User: The target is the zinc-ribbon domain-containing protein from Feifania hominis: MGLSGDIMNKVKKATETATQKVGELTESAKLNMEISAVESDINDLYRELGRAVYFAAKTSDSIFDPAELIGKIDGKTDRLVELKAQQDDRRGLKTCAACGKRTDAENEFCPACGKKLD

The starting binder is a nanobody, numbered sequentially along its chain: QVQLVESGGGLVQPGGSLRLSCAASGFIVRWSNMYWVRQAPGKGPEWLSHMKAGSSSTKYTDSVKGRFTISRDNAKNTLYLQMNSLKPDDTAVYYCVADDLLRPGVSYWGQGTQVTVSS

Here is the predicted structure of the unmutated complex.
């Protein structure tokens, strides 16, 4: 490959890398907003559960059943875990093929198990 | 307080099978990345298999692929490792490890259970 061809290939790779990074940052921002929204929903549900339990105790309400609120919290927490897993995928982290540990993409070796990362 | 308790180890003949259990308390297994790790005498730790938080996605190292199966029971908050076609080279202490996605940066380890494969 001649010198001008090598230079053009490097410019093309740099441009593609920059475009990919901008798209990843945009999707990362959207994902952060979704995570924050779900975290806020969970915190609201914790407060609702706490208020309900507190007033049931103060009024001796033996009929109060937290199961519906717990179910809602569990559902939102399942969603939160899904979003956090997506966030890890989008941060440019790589996953150790041997152990599944997420680590910085620039590491040569997994800090948890020592296997070479590729 | 978080606790992982492995069980099901023991002495088994080559070609035999064992099922390891890892009972978790203080965190939720389905919201955690769960791993099986073993350490044979005189060797470093070998990360065998994992199951991703919130999914059925599993991975295995080459030395156990096709012979070992990781699974979990969310109702019992318990992780399992089914080990078939056991070989003497599988002799090790087996550990359960967890990364709770709700408490990032912290990994939990069990005490380990001994598996010995010998004639």
């Amino acid at each position: 490959m001649g010198l001008s061809g090598d230079i053009m290939n490097k410019v093309k790779k740099a441009t593609e890398t920059a475009t990919q990074k901008v798209g990843e940052l945009t999707e990362s921002a959207k994902l952060n907003m979704e995570i924050s929204a779900v975290e806020s929903d969970i915190n609201d549900l914790y407060r609702e559960l706490g208020r309900a339990v507190y007033f049931a105790a103060k009024t001796s309400d033996s009929i109060f059943d937290p199961a519906e609120l717990i179910g809602k919290i569990d559902g939102k927490t399942d969603r939160l875990v899904e979003l956090k897993a997506q966030q890890d995928d989008r941060r440019g982290l790589k996953t150790c093929a041997a152990c599944g540990k997420r680590t910085d993409a620039e590491n040569e070796f997994c800090p948890a198990c020592g296997k070479k990362l590729d | 307080q978080v606790q992982l308790v492995e069980s099901g180890g023991g002495l088994v003949q080559p070609g035999g099978s064992l099922r390891l259990s890892c009972a978790a308390s203080g965190f939720i297994v389905r919201w955690s990345n769960m791993y099986w790790v073993r350490q044979a005498p005189g060797k470093g730790p070998e990360w065998l298999s994992h199951m991703k938080a919130g999914s059925s996605s599993t991975k295995y190292t080459d030395s156990v692929k096709g012979r070992f199966t990781i699974s979990r029971d969310n109702a019992k908050n318990t992780l399992y490792l089914q080990m078939n076609s056991l070989k003497p080279d599988d002799t090790a202490v087996y550990y359960c490890v967890a990364d709770d996605l709700l408490r990032p940066g912290v990994s939990y380890w069990g005490q380990g259970t001994q598996v010995t494969v010998s004639s």

Model: All structures and binding effects here are computed estimates, untested by experiment.

User: Which direction does predicted binding move with W31Y+N33Y+S56G+D99H?

Model: Sharply downward, the predictions say, so the starting design remains the reference, the best so far, on which each step builds. The binder's Trp31, in CDR1, lies against the target's Thr77 and Val81 and hydrogen-bonds to its Asp78, while the other three positions have no stable contact. The variant cannot be placed reliably on the target. Losing the tryptophan is a plausible cause, though four simultaneous substitutions leave that open.

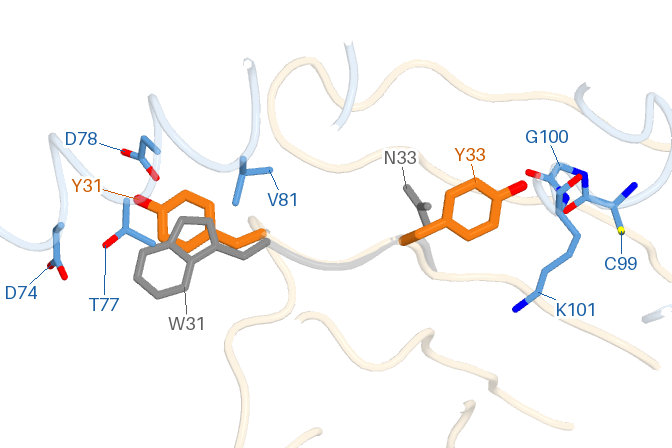
W31Y+N33Y overlaid on the reference pose near target Thr77, Asp78, Val81 and Lys101, with old side chains gray, new ones orange and target residues blue. Dashes in these pictures mark polar contacts in a single prediction; the text counts only contacts that most of the models share.

User: What's R30I likely to do to binding?

Model: Likely diminish it greatly. The binder's Arg30, also in CDR1, forms a salt bridge with Asp78 on a target helix, and with isoleucine there no convincing bound arrangement emerges. A short, branched hydrocarbon cannot pair with a carboxylate, which suggests that arginine's charge and reach help anchor the loop.

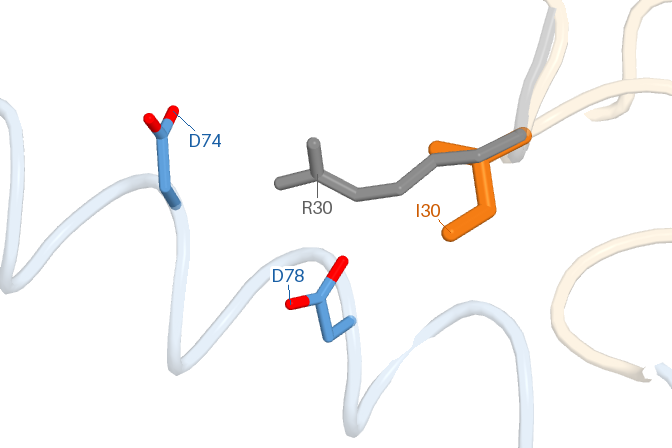
R30I overlaid on the reference pose beside target Asp74 and Asp78.

User: Would H50F+G54Y+L101G+L102I be expected to leave the nanobody binding any differently from the reference?

Model: Yes, far more weakly, by prediction. In CDR3, Leu102 rests on the target's Thr77, and Leu101 grazes its Val81 and Lys84. In CDR2, Gly54 skims that same valine and His50 has no lasting contact. The variant's position is uncertain. Stripping a nonpolar side chain from one loop while adding rings to another may spoil the fit against the helix.

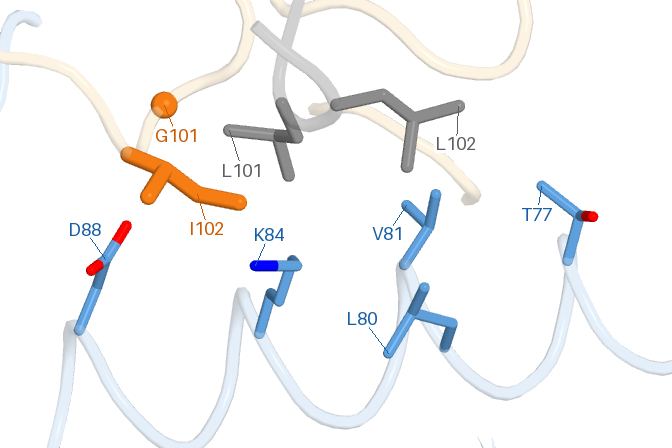
L101G+L102I on the reference pose, with target Thr77, Leu80, Val81 and Lys84.

User: Is the W31F+A53P+D99G+S107T variant predicted to bind more weakly than the reference, or more strongly?

Model: Much more weakly, most likely, and it has no dependable pose. Phenylalanine keeps a ring at binder position 31 but lacks the indole NH that can bond to the target's Asp78. Proline may also distort CDR2 where Ala53 brushes the target's Val81. The binder's Asp99 and Ser107 have no steady contacts to lose, although their substitutions cannot be cleared of blame.

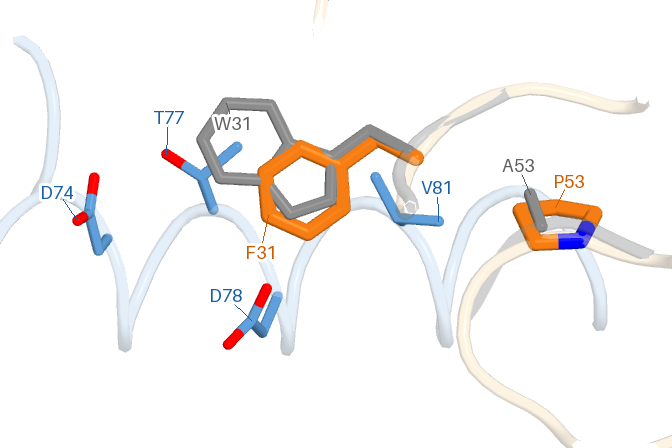
W31F+A53P on the reference pose, with target Thr77, Asp78 and Val81.

User: Predict the direction in which Y35N shifts affinity for the target.

Model: Upward; affinity likely rises, and this variant becomes the reference. Tyr35 in CDR1 has no stable contact, and Asn35 only brushes the target's Cys99 and Gly100. The gains appear elsewhere as the binder shifts. Framework Val37 settles on the target's Cys99, framework Trp47 makes a backbone-to-backbone hydrogen bond with its Ala98, and Asp99 in CDR3 meets its Lys101. The smaller side chain probably lets this face of the nanobody sit closer to the target's loop.

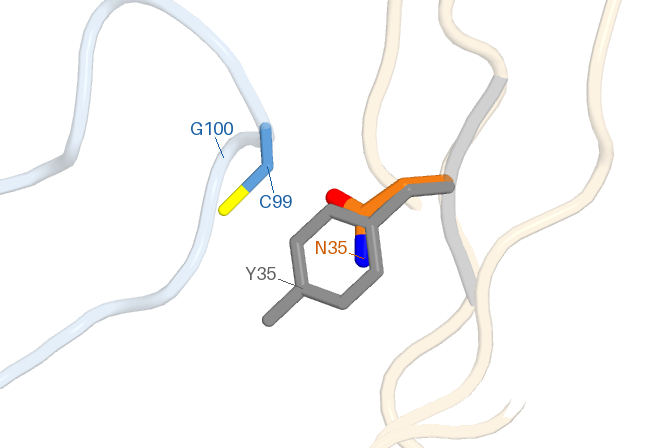
Y35N near target Cys99 and Gly100, with the old binder overlaid on the new pose.

User: Which way does modeled binding move with R30N+H50E+S107V?

Model: Steeply downward in the predictions, with no trustworthy placement. Neutral asparagine cannot keep the salt bridge from the binder's Arg30 to the target's Asp78. The binder's His50 and Ser107 make only glancing contacts, around the target's Gly100 to Arg102 and Ala112. Given R30I, the missing arginine is the leading suspect.

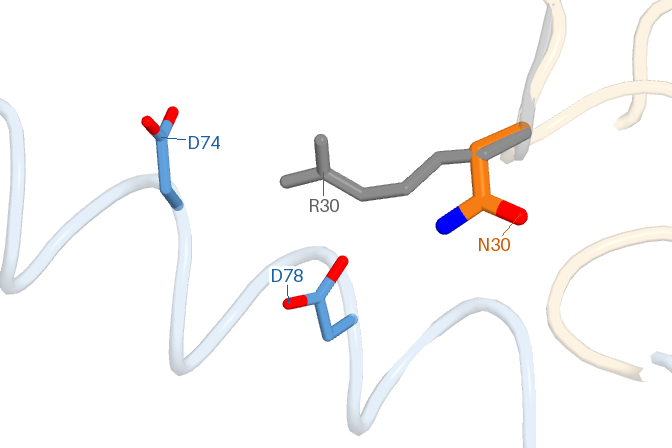
R30N on the reference pose, next to target Asp74 and Asp78.

User: What's W31Q likely to do to binding?

Model: Likely weaken it severely. This step isolates the binder's Trp31, and without it the complex is no longer well defined. Glutamine can donate a hydrogen bond, in principle even to the target's Asp78, but has no broad ring to cover Thr77 and Val81 on that helix. Hydrogen-bonding ability alone seems insufficient.

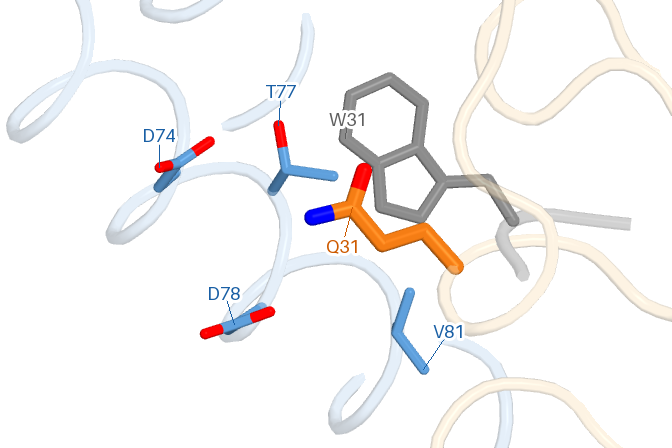
W31Q among target Asp74, Thr77, Asp78 and Val81.

User: Would W31Y+A53Y+G54V make predicted binding any different from the reference?

Model: Yes, it is expected to be far weaker. The binder's Trp31, Ala53 and Gly54 all meet the target's Val81, the latter two only lightly, and the variant finds no clear seat. Bulkier CDR2 residues could crowd the helix, but that effect cannot be separated from replacing the tryptophan.

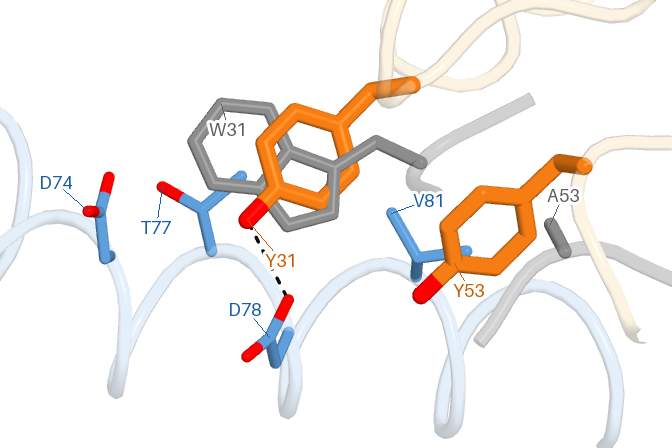
W31Y+A53Y with target Thr77, Asp78 and Val81.

User: Would W31Y+D99G+R103F+V106S be expected to bind more weakly than the reference, or more strongly?

Model: Far more weakly, most likely, with no reliable pose to inspect. Besides changing Trp31, it removes the binder's Asp99 side chain, which in this reference forms a salt bridge with the target's Lys101. Arg103 and Val106 in CDR3 have no regular target partners. Disturbing both the helix contact and the strand contact may account for the drop.

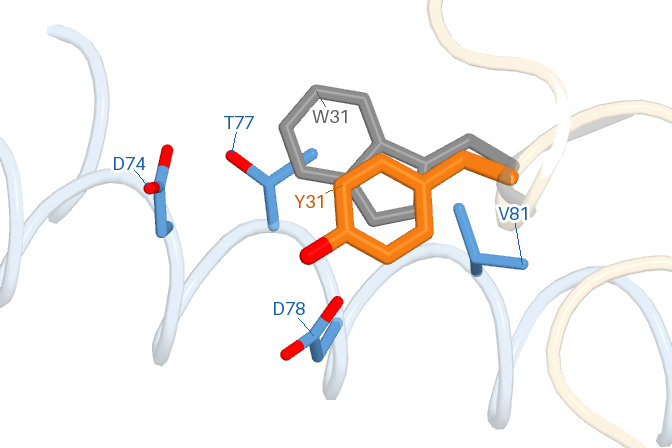
W31Y overlaid on the reference pose, facing target Thr77, Asp78 and Val81.

User: Predict how A53W+L101D+S107K shifts affinity.

Model: Downward; affinity likely drops a long way. The binder's Leu101 now leans on the target's Lys84, while its Ala53 grazes Val81 and Ala85 on that helix. The variant's contacts are unresolved, but each substitution has a possible cost. Aspartate gives up nonpolar packing, tryptophan may not fit in alanine's space, and the binder's new Lys107 brings positive charge near the target's Lys101.

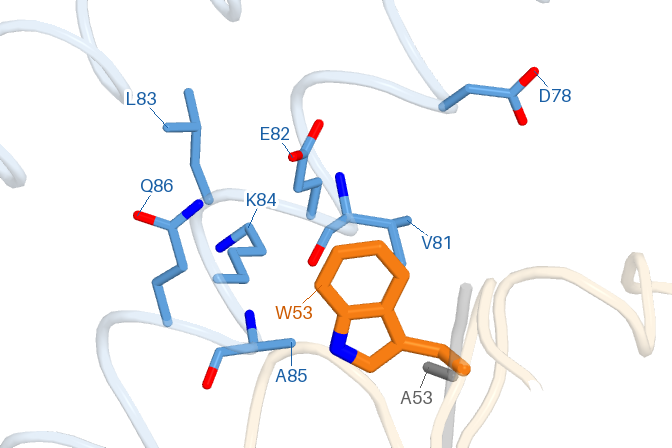
A53W on the reference pose, alongside target Val81, Glu82, Lys84 and Ala85.

User: Which direction is binding expected to take with R30Y+A53G+D99N+L101P?

Model: A large predicted fall, and no credible bound arrangement. The binder loses the charges that pair its Arg30 with the target's Asp78 and its Asp99 with the target's Lys101. Proline also replaces the leucine lying against the target's Lys84 and may bend CDR3. Losing Arg30 could be enough by itself, so this step says little about the other substitutions.

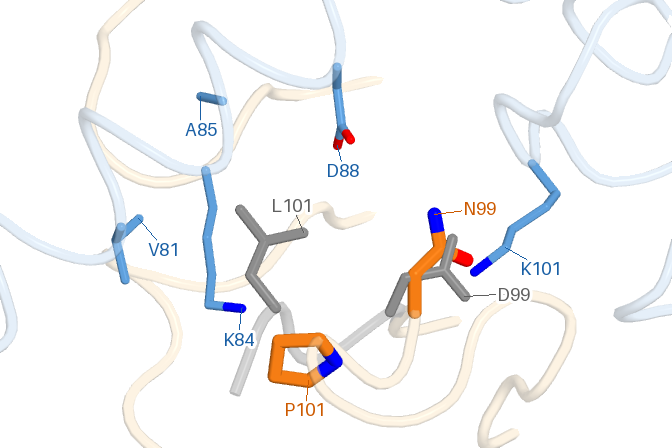
D99N+L101P on the reference pose, near target Val81, Lys84, Ala85 and Lys101.

User: What's R30H+W31Y+N35I+D99E likely to do?

Model: Likely cut binding heavily, leaving the binder without a definite position. Histidine is shorter than arginine and mostly neutral, and tyrosine places its donor differently from tryptophan, so both CDR1 links to the target's Asp78 are probably compromised. That masks any effect of isoleucine near the target's Cys99 or the longer acid near its Lys101.

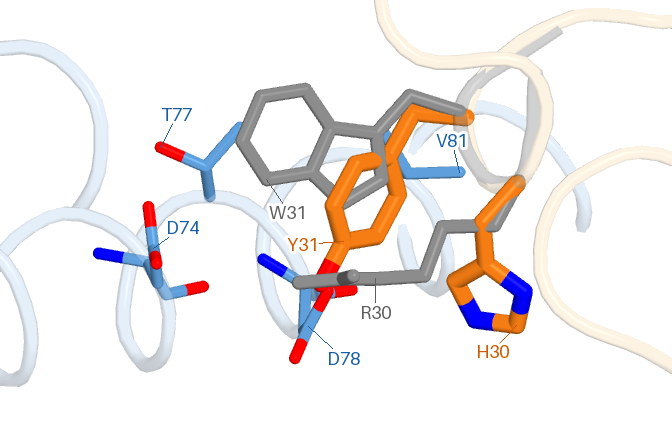
R30H+W31Y on the reference pose, with target Asp74, Thr77, Asp78 and Val81.

User: Would W31S leave predicted binding any different from the reference?

Model: Yes, much weaker as modeled, with no settled pose. Serine's small side chain presumably cannot span the distance to the target's Asp78 or fill the space over its Thr77 and Val81 as the indole does.

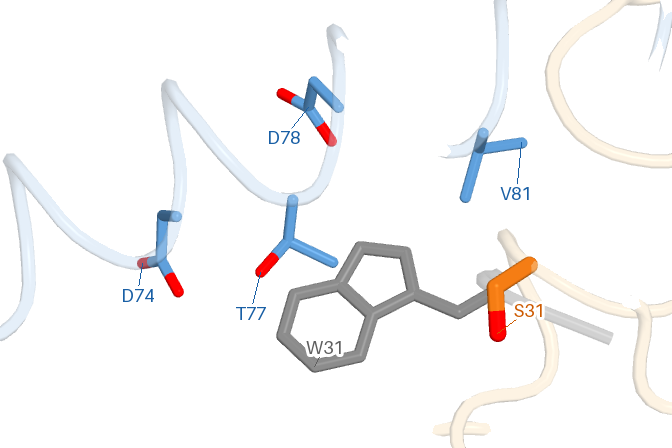
W31S opposite target Thr77, Asp78 and Val81.

User: Is the W31T variant predicted to bind more weakly, or more strongly?

Model: Much more weakly, most likely, and again it cannot be placed with confidence. Threonine has one more methyl than serine, still little surface to offer the target's Thr77 and Val81. With glutamine and serine, it points to a need for tryptophan's large, flat face.

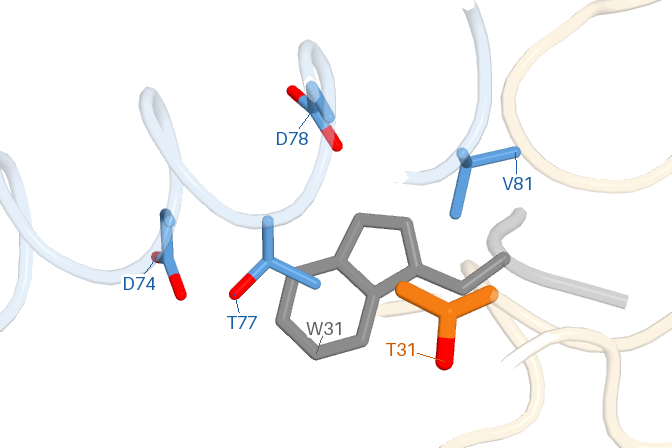
W31T beside target Thr77, Asp78 and Val81.

User: Predict the direction in which G105D shifts affinity.

Model: Neither direction; affinity is likely about unchanged, and the reference keeps Gly105. Neither glycine nor aspartate at this CDR3 position holds a steady target contact, so the added charge apparently has little to gain or disrupt.

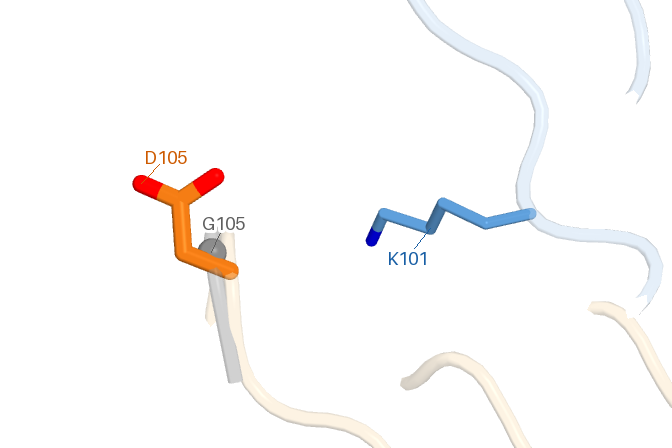
G105D shown with target Lys101.

User: Which way does modeled binding go with N35Y+S56D+D99S+R103Q?

Model: Far downward, by prediction, with no dependable pose. The binder regains the bulky Tyr35 and loses the salt bridge from its Asp99 to the target's Lys101, while its Ser56 and Arg103 have no stable contacts to surrender. Undoing Y35N probably contributes, but the starting design has a defined pose with tyrosine there, so the other substitutions may matter too.

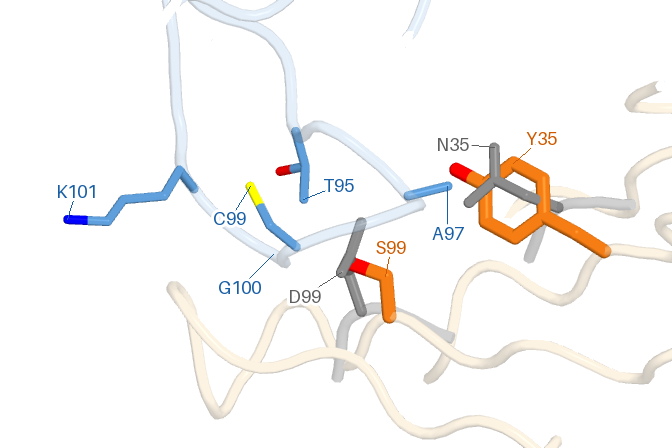
N35Y+D99S near target Cys99, Gly100 and Lys101.

User: What's N33Y+D99N+G105D+S107V likely to do to binding?

Model: Likely enhance it, and all four substitutions pass into the new reference. Where Asn33 in CDR1 has no stable partner, Tyr33 lies against the target's Arg102, a natural pairing of an aromatic ring with arginine. The binder's Asn99 gives up the salt bridge and only skims the target's Lys101 and Arg102. Its Asp105 and Val107 make light contact with that lysine too.

Elsewhere in CDR3, Leu101 reaches the target's Ala85 and the Pro104 backbone hydrogen-bonds to its Lys101, while Leu102 loses its packing against target Thr77. The gains seem to outweigh the losses, though Tyr33 is not isolated and cannot take sole credit.

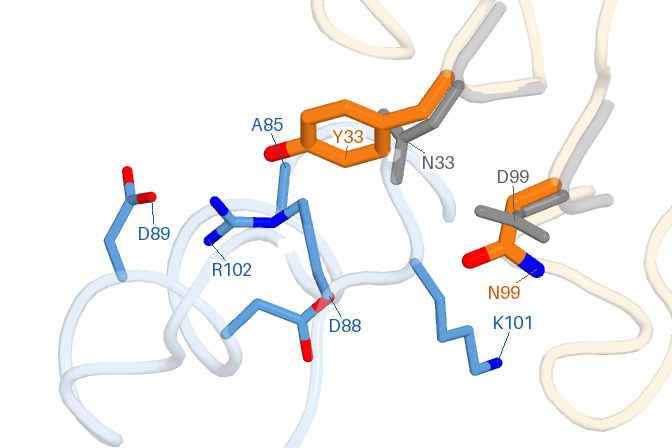
N33Y+D99N with target Ala85, Asp88, Lys101 and Arg102.

User: Would N99D+L101I+V107Q be expected to leave the nanobody binding any differently from that reference?

Model: Yes, more strongly, the predictions indicate, so this becomes the reference. The binder's Asp99 recovers its packing and salt bridge with the target's Lys101. Its Ile101 keeps leucine's contacts with target Lys84 and Ala85 and adds Val81, perhaps because branching nearer the backbone suits the helix surface. Its Gln107, longer than valine, rests against the target's Cys99 and Ala112 in place of merely glancing contacts. All three look useful, but their separate shares are unknown.

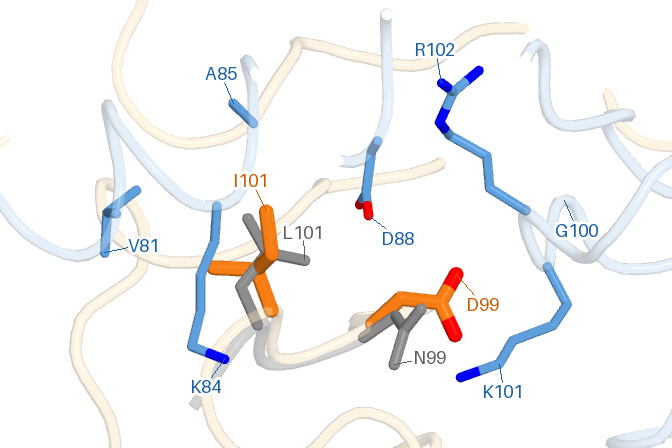
N99D+L101I with target Val81, Lys84, Ala85 and Lys101.

User: Would the H50P variant be expected to bind more weakly than the reference, or more strongly?

Model: More weakly, most likely, so His50 stays. This CDR2 histidine only brushes the target's Arg102, and proline only brushes its Thr95, but the binder shifts. Its Val37 leaves the target's Cys99, and its Trp47 loses backbone hydrogen bonds to target Ala97 and Ala98. A new hydrogen bond from binder Tyr33 to target Asp88 does not appear to compensate. Proline, rigid and lacking a backbone NH, may distort the strand that positions Trp47.

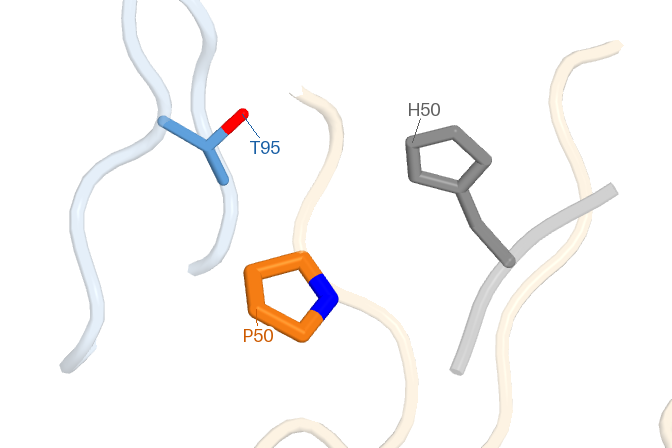
H50P near target Thr95, with the old binder overlaid on the new pose.

User: Which design comes out best overall, and what does this target want from a binder?

Model: The best carries N33Y+Y35N+L101I+G105D+S107Q. It is predicted to bind far better than the start, with a confidently modeled interface: QVQLVESGGGLVQPGGSLRLSCAASGFIVRWSYMNWVRQAPGKGPEWLSHMKAGSSSTKYTDSVKGRFTISRDNAKNTLYLQMNSLKPDDTAVYYCVADDILRPDVQYWGQGTQVTVSS

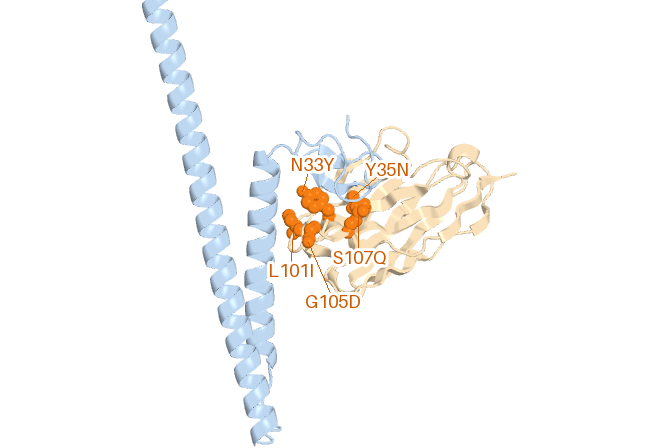
The whole final complex, with the target pale blue, the binder pale orange and side chains that differ from the start as orange spheres.

The predictions favor a binder that holds both the target's helix and its neighboring strands and loops. On the helix, the clearest preferences are the binder's Arg30, long and positive for target Asp78, and Trp31, which bonds to the same aspartate and covers target Asp74, Thr77 and Val81. The binder's nonpolar Ile101 and Leu102 together cover target Leu80, Val81, Lys84 and Ala85. Its Lys52, never varied, pairs with target Asp89.

On the strands and loops, the favored design has aromatic Tyr33 packing and hydrogen-bonding with target Arg102, and Gln107 reaching target Cys99 and Ala112. An acid at binder position 99 suits target Lys101, although asparagine can be accommodated, and the Pro104 backbone engages that lysine too. Framework Val37, Pro45, Trp47 and Trp109 supply nonpolar surface around target Ala97 to Gly100, with Trp47 adding backbone hydrogen bonds. Compact Asn35 appears to allow this fit better than tyrosine.

The predictions argue against replacing the binder's Arg30 or Trp31 and against proline at its position 50. Bulk at binder positions 53 and 54, and glycine, aspartate or proline at 101, also look unfavorable, though that evidence comes only from combined substitutions.